The starting design is a nanobody modelled against tRNA(Phe) 7-((3-amino-3-carboxypropyl)-4-demethylwyosine(37)-N(4))-methyltransferase, lying across the target's strands and reaching a neighbouring helix. All structures and binding effects here are predictions, not experimental findings. Residues are numbered sequentially along each chain, without an antibody scheme.

Target: MEFSQYKANAMGKLEAAKSKGLVDEGVIEVLNAFNSHPDIFTTSSCAGRLQLIVLPDIGRKDSVELRKTWHRPVEFEEVKDALDNLDIPSNSIVILQGQSPIFHIACRTMELAQKFRGIVHSQGWKYSSLLTGNEDKWVVEILSANRIDNLLYREGVIDSPDDERLKFIIEESNKILVKAQARLEALEYIPSGL

Starting nanobody: QVQLQESGGGLVQAGGSLRLSCAASERPYGIDFMGWFRQGPGKEREFAAAINLDDGGTYYADSVKGRFTISRDNDKNTVYLQMNSLKPDDTAVYYCAAASLLSYGYELDEDTVQYWGQGTQVTVSS

Predicted starting complex, target first:
Amino acid sequence: MEFSQYKANAMGKLEAAKSKGLVDEGVIEVLNAFNSHPDIFTTSSCAGRLQLIVLPDIGRKDSVELRKTWHRPVEFEEVKDALDNLDIPSNSIVILQGQSPIFHIACRTMELAQKFRGIVHSQGWKYSSLLTGNEDKWVVEILSANRIDNLLYREGVIDSPDDERLKFIIEESNKILVKAQARLEALEYIPSGL
Amino acid sequence: QVQLQESGGGLVQAGGSLRLSCAASERPYGIDFMGWFRQGPGKEREFAAAINLDDGGTYYADSVKGRFTISRDNDKNTVYLQMNSLKPDDTAVYYCAAASLLSYGYELDEDTVQYWGQGTQVTVSS
């Protein structure tokens, strides 16, 4: 299949996903800019996220990994409600984690993919990499090092933080996500320098 | 570091059932989906099924929908593919795969799979 056909197919899927509200609003301008370049198209994206993670005890039994995910900053009440509604097993470790936006970009040539990757690295997307490649297309993952992991408590062993402490943790985690998202605007200008 | 190991492949009669397992050595940072691809003789590798490790949502290729069921074992980072009503056309090497995102078509994209298993052969005799 030719690159232009791969791109046409991906754009059809993207438009369908947009019409269903399944594309994070905060990345749409970046996607438009990337897809405006004839030798590039996007296949997936995420605007970043916060996750509440319940890790099972090392002891194996009665342990279930549970997760609650938001693709945006969160309010204290949302995290509190999630904690109250999970049946968290004894000895589970509870974590609040924030993660960077992610994009997957197909490039027509290896030279273009390497150039693209180099530019995003220089703008702070330090974990970006070339994932795959063949004669038809080369795929780059865009990812930054912006991340935060907060060990909140161990159920039944170490008490959860009080409301003031939890609000502080959530606020700082939101700031890390927002800081990562602030780098999105610069990505819009990368296609023009290729 | 992350290793995916498939098991459960073999020879089965048409109409029969088989259950594949994929054990992950650990859940790597940023991986939200696990699933299966398959490659039949002389064919390109194609998506079969995926599961969202966070909410348990499942996704299937049309060719296996209603016959295959993907599931997970939270305690062991293990994903299963229950294959029922098997047909000779299901003969393939089945590969476990792990990725951070689905493509916009709600399938794993072979080009963005970050971890692959070695594959397990499933042969369906007529």

In the binder's CDR3, Y104 lies between target K13, L14 and the T42–S45 strand, L101 rests against target S44–C46, I102 and H104, and D111 pairs with target K137. From CDR1 and CDR2, D32 and D54 form salt bridges with target R49 and R67, respectively. Every change below is to the binder, and each trial is compared with the template, the best design so far.

Trial 1 makes D54→S and S100→L, and the complex is predicted to strengthen. S54 gives up the salt bridge to target R67 and hydrogen bonds to Q51 and T69, while L100 settles against target I102, which serine only grazed. Binder P28, Y29 and D32 also gain contacts. Better hydrophobic packing may contribute, but the two effects cannot be separated. Both changes enter the template.

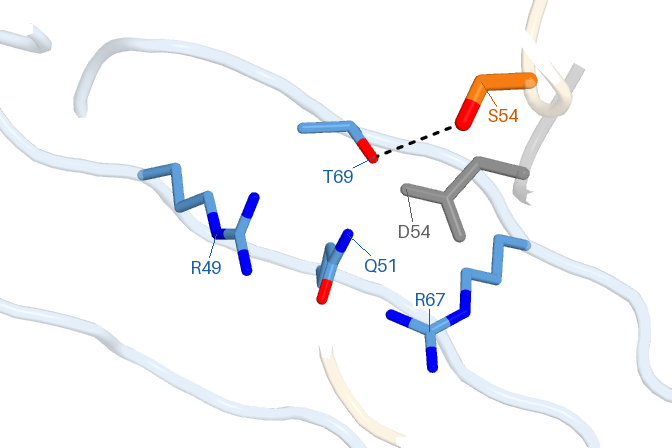
D54→S beside target R49, Q51, R67 and T69, with the old side chain gray, the new one orange and target residues blue. The close-ups each come from a single predicted structure, whose polar contacts are dashed; some don't hold up in repeat predictions, and the text doesn't count them.

Trial 2 installs S103→D and Y104→F, and the binder is predicted to be far inferior. S103 only brushed target T43 and S44, whereas Y104 was deeply engaged, with hydrogen bonds to target T43, S44 and S45. The pair adds a charge and removes a hydroxyl, but the variant has no reliable placement to show which matters.

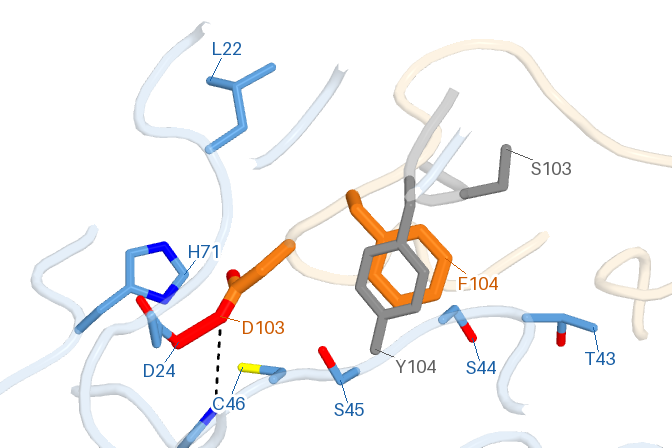
Y104→F and S103→D near target L22, D24 and T43–A47.

In trial 3, the I31→S, Y104→F variant is predicted to bind far less tightly than the template. I31, in CDR1, made only glancing contact with target R67, and again no dependable pose emerges. Suspicion falls on the shared loss of the tyrosine hydroxyl, although neither trial tests it alone.

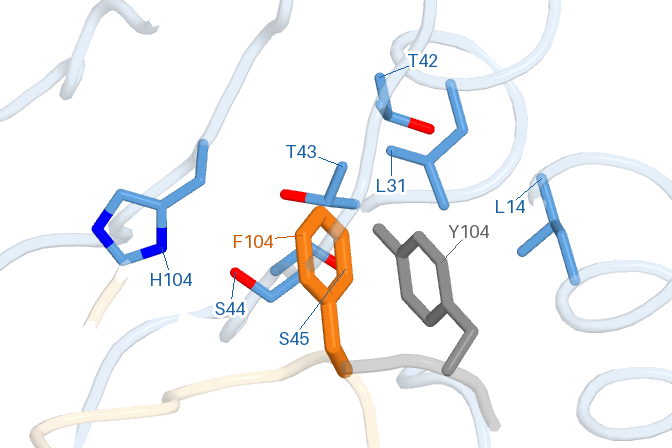
Y104→F overlaid on the template's pose, among target L14, L31 and T42–S45.

Trial 4 takes S103→D alone, and the modelled complex weakens sharply. On this template, aspartate is enough to leave the pose uncertain, so trial 2 says little about phenylalanine. The serine's faint contacts do not explain so large an effect.

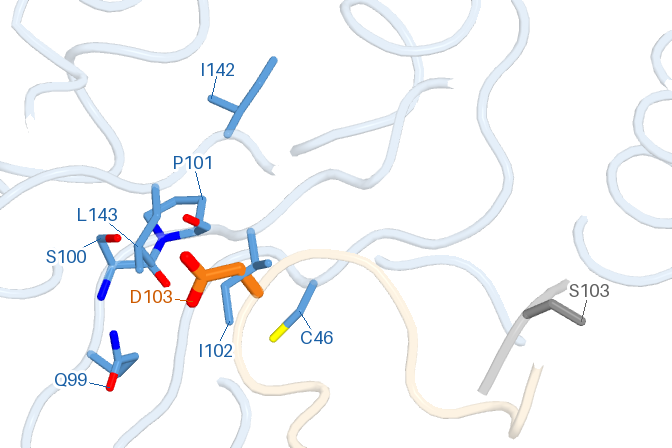
S103→D overlaid on the template's pose, with target C46 and Q99–I102.

With G30→F installed in trial 5, the binder is expected to be inferior. This CDR1 glycine sat at the edge of target R49 and R67, and the variant cannot be placed reliably. The ring may lack room, or the loop may need glycine's flexibility.

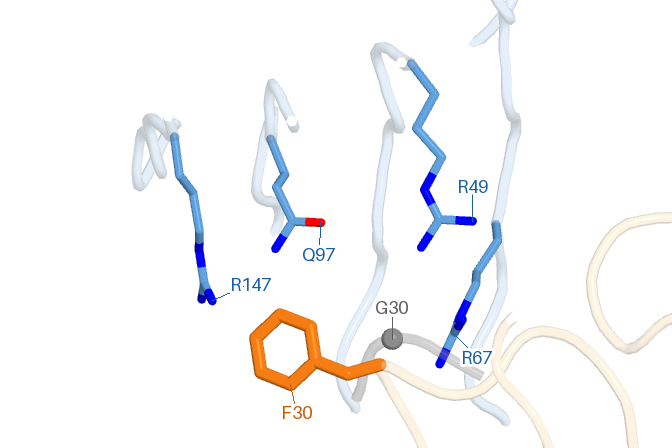
G30→F near target R49, R67, Q97 and R147.

In trial 6, the L101→P variant is predicted to bind much less tightly. Leucine bridged target S44–C46, I102 and H104, and without it no convincing pose is found. Proline has less reach and restricts the backbone, either of which could unsettle CDR3.

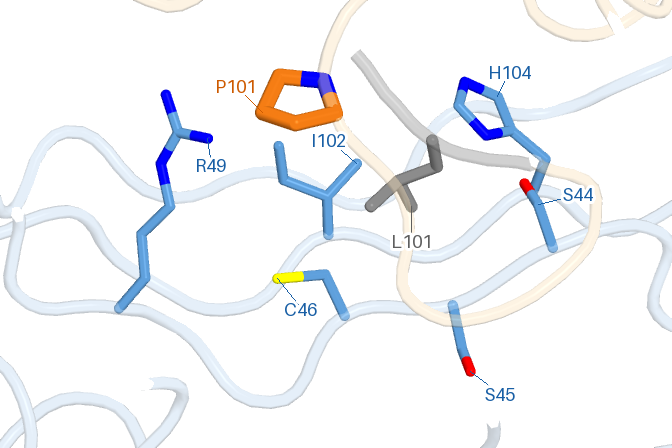
L101→P against target S44–C46, I102 and H104.

Trial 7 makes D111→R, and the predicted complex weakens greatly. Aspartate paired with target K137, lay against V139 and made a backbone hydrogen bond to T132. The variant has no trustworthy pose, plausibly because a longer, positive side chain now faces the lysine.

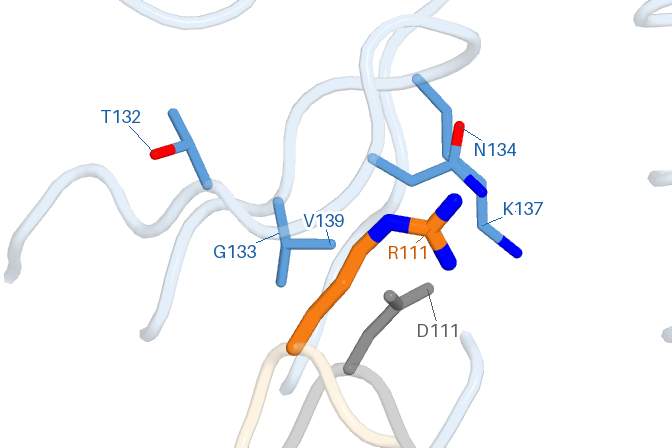
D111→R beside target T132, K137 and V139.

With S54→E in trial 8, the binder is predicted to be about equivalent. Glutamate reaches target R67, K68 and T69 and hydrogen-bonds to T69, while framework R72 finds the backbone of target E65. The cost of desolvating and ordering a long, charged side chain may offset these gains. The template keeps serine.

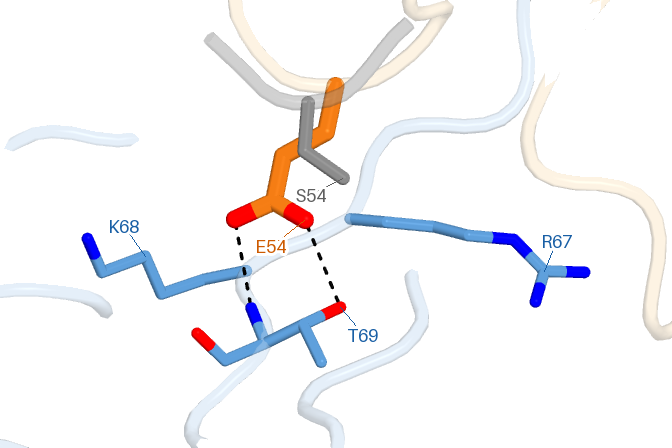
S54→E alongside target R67, K68 and T69.

In trial 9, the T112→S variant is predicted to bind less tightly. Threonine, in CDR3, nestled against target H104 and L131; serine gains a hydrogen bond to H104 but loses L131. Binder D109 and D111 add some packing, while P28 loses its backbone bond to target R67. The methyl group seems worth more here than the new hydrogen bond.

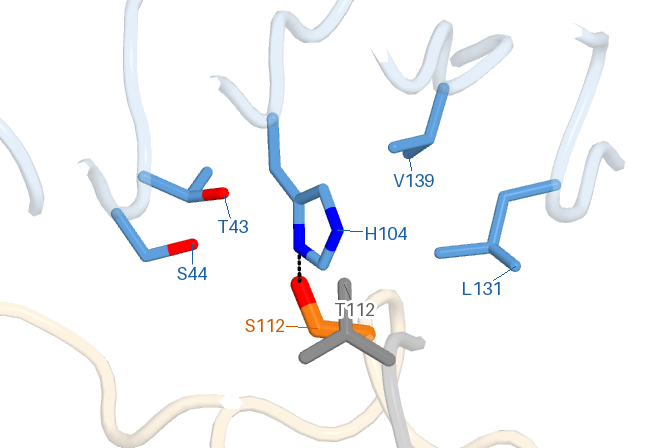
T112→S near target H104, L131 and V139.

Trial 10 combines P28→F and I31→S, and the modelled complex weakens severely. Both CDR1 residues met target R67, P28 through a backbone hydrogen bond and I31 only lightly. Replacing proline could alter the loop's shape, but with two changes and no credible pose the cause stays open.

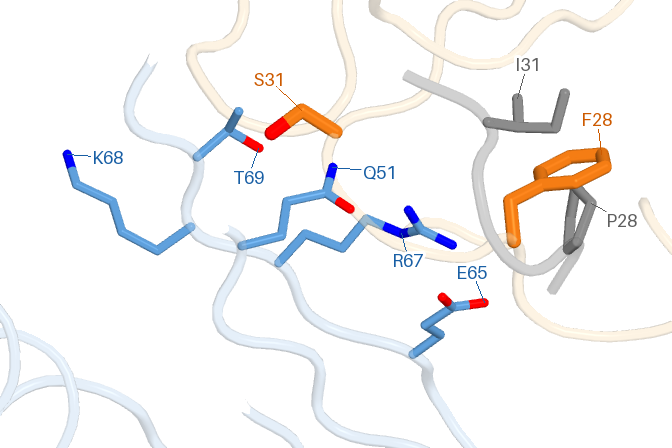
P28→F and I31→S overlaid on the template's pose, near target Q51, E65 and R67–T69.

With Y104→F and Y106→G installed in trial 11, the binder is predicted to be far superior. F104 loses the hydrogen bonds to target S44 and S45 but keeps the tyrosine's packing and backbone bond to T43, and adds target V23. G106 gives up contact with target L22, and binder R72 bonds to the backbone of target E65. The hydroxyl is evidently dispensable in this setting. Glycine may let the loop seat the ring better, though neither change is isolated. Both are carried forward.

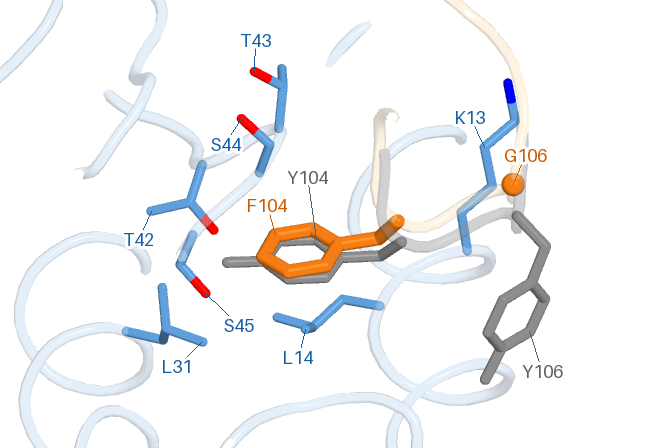
Y104→F and Y106→G with target K13, L14, L31 and T42–S45.

In trial 12, the S54→G, L101→P variant is predicted to bind far less tightly. In this template S54 hydrogen-bonds to target Q51 and leans on R67, while L101 holds its usual patch. The variant's pose is unresolved. Proline did as much alone in trial 6, so we learn little about the glycine.

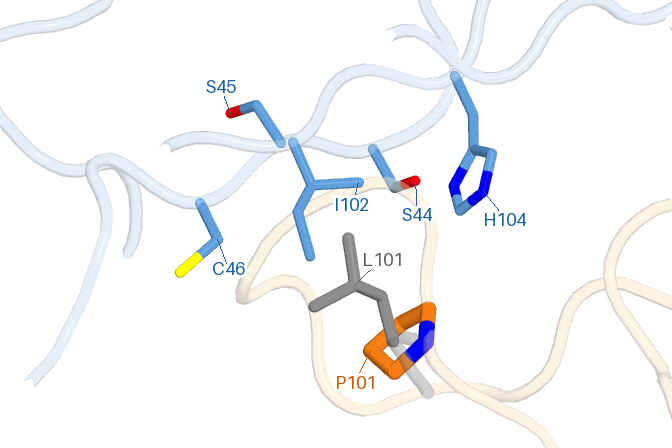
L101→P overlaid on the template's pose, beside target S44–C46, I102 and H104.

Trial 13 makes L102→V and S103→K, and the complex is expected to weaken. Old and new residues alike only skim the target around T43 and S44. Binder E107 gains a salt bridge to target K13, while S54 loses its packing on target R67. A lysine near K13 may be unwelcome, but the valine could also be responsible.

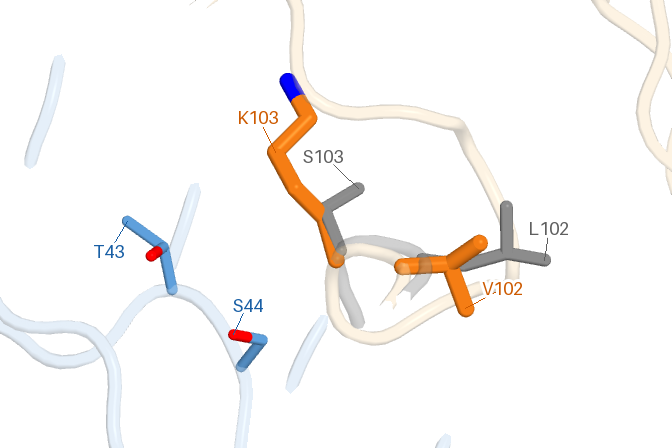
S103→K and L102→V beside target T43 and S44.

With P28→W and L102→S in trial 14, the binder is predicted to be much inferior. The two positions still just graze target R67 and S44, respectively. The losses lie elsewhere: binder Y29, S54 and R72 give up interactions with target Q97, R67 and E65. This suggests an indirect effect through loop shape.

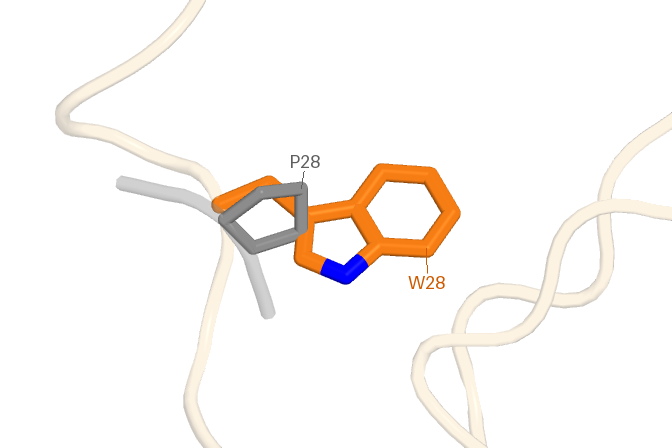
P28→W, with no target residue close enough to be drawn.

In trial 15, the L101→N, D109→S variant is predicted to bind much less tightly, and its pose is uncertain. D109 had little more than a passing contact with target T43. The likelier cause is polar asparagine replacing the leucine against target C46 and I102, though the changes are not separated.

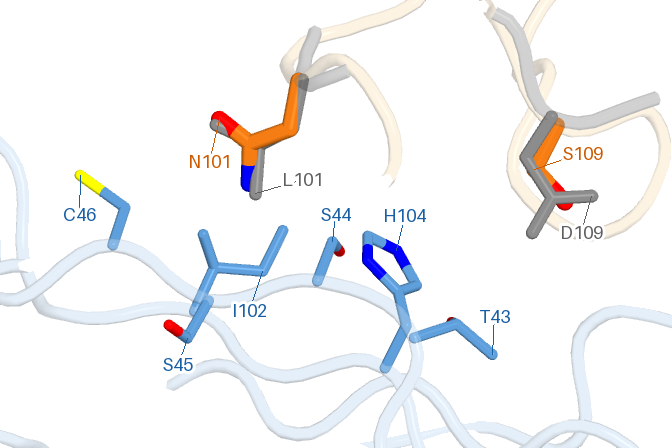
L101→N and D109→S near target T43–C46, I102 and H104.

Trial 16 returns to S103→D, and the predicted complex strengthens. Where serine brushed target T43 and S44, aspartate forms a salt bridge with target K13, although binder Y29 and R72 lose hydrogen bonds. The template has gained F104 and G106 since trial 4, and these presumably let the loop present the charge to the lysine. D103 joins the template.

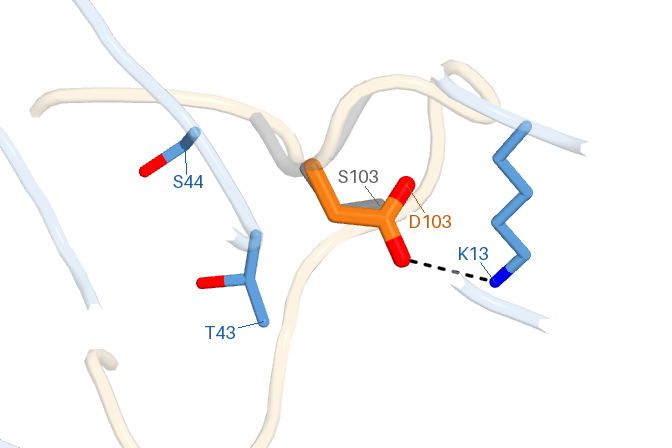
S103→D with target K13, T43 and S44.

With I31→S alone in trial 17, the binder is predicted to be about equivalent. Serine, like isoleucine, only grazes target R67. The position looks tolerant here, though that need not hold for the template of trials 3 and 10. I31 stays.

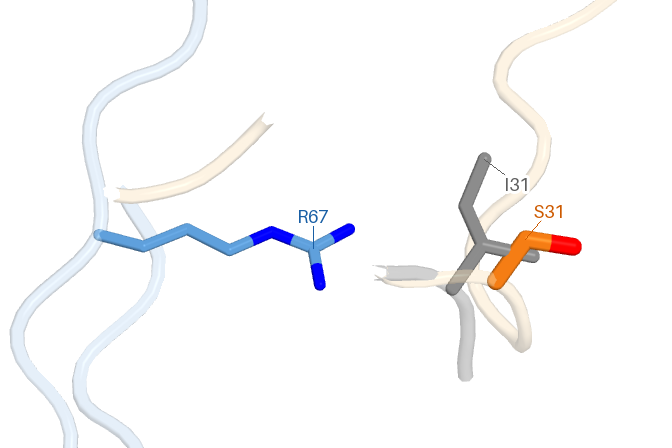
I31→S next to target R67.

In trial 18, the L100→D, F104→S variant is predicted to bind far less tightly. The changes put a charge where leucine met target I102 and remove the ring lodged among target K13, L14, V23 and L31. No reliable pose remains, and either loss of hydrophobic packing could account for it.

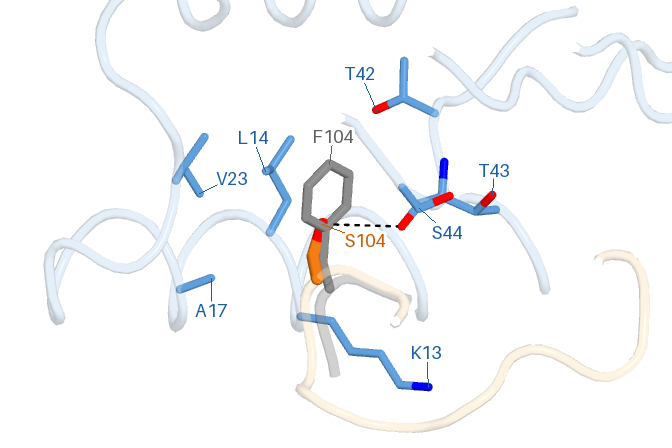
F104→S amid target K13, L14, A17, V23 and T42–S44.

The best design is that of trial 16, carrying D54→S, S100→L, S103→D, Y104→F and Y106→G. It is predicted to bind far better than the start, with moderate confidence in the modelled interface.

Final nanobody: QVQLQESGGGLVQAGGSLRLSCAASERPYGIDFMGWFRQGPGKEREFAAAINLSDGGTYYADSVKGRFTISRDNDKNTVYLQMNSLKPDDTAVYYCAAALLLDFGGELDEDTVQYWGQGTQVTVSS

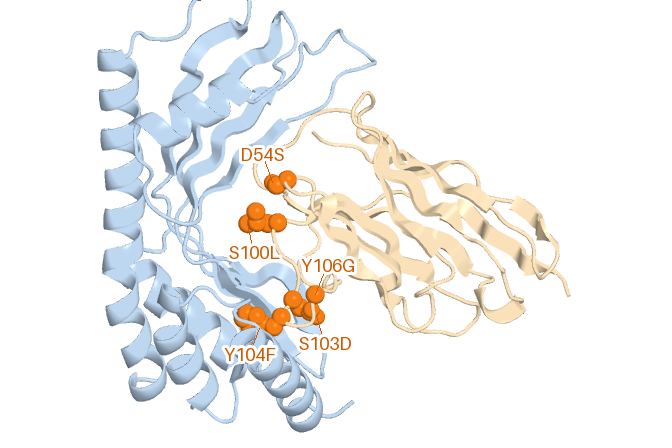
The whole final complex, with the target pale blue, the binder pale orange and the side chains that differ from the start as orange spheres.

For this target, the predictions favor a hydrophobic CDR3 core: an aromatic ring at binder 104 against target K13, L14, V23 and L31, with a backbone bond to T43, and leucines at 100 and 101 over target I102 and C46. Phenylalanine at 104 is favored together with glycine at 106, and threonine beats serine at 112, beside target L131.

Around that core they favor acids facing the target's basic residues: D111 at K137, D32 at R49 and R67 (never varied), and D103 at K13, this last only with F104 and G106 in place. Positions 31 and 54 allow some latitude. They argue against proline at 101, arginine at 111 and phenylalanine at 30 and, on the weaker evidence of paired changes, against aromatics at 28, lysine at 103, smaller residues at 102 and polar replacements in the hydrophobic core.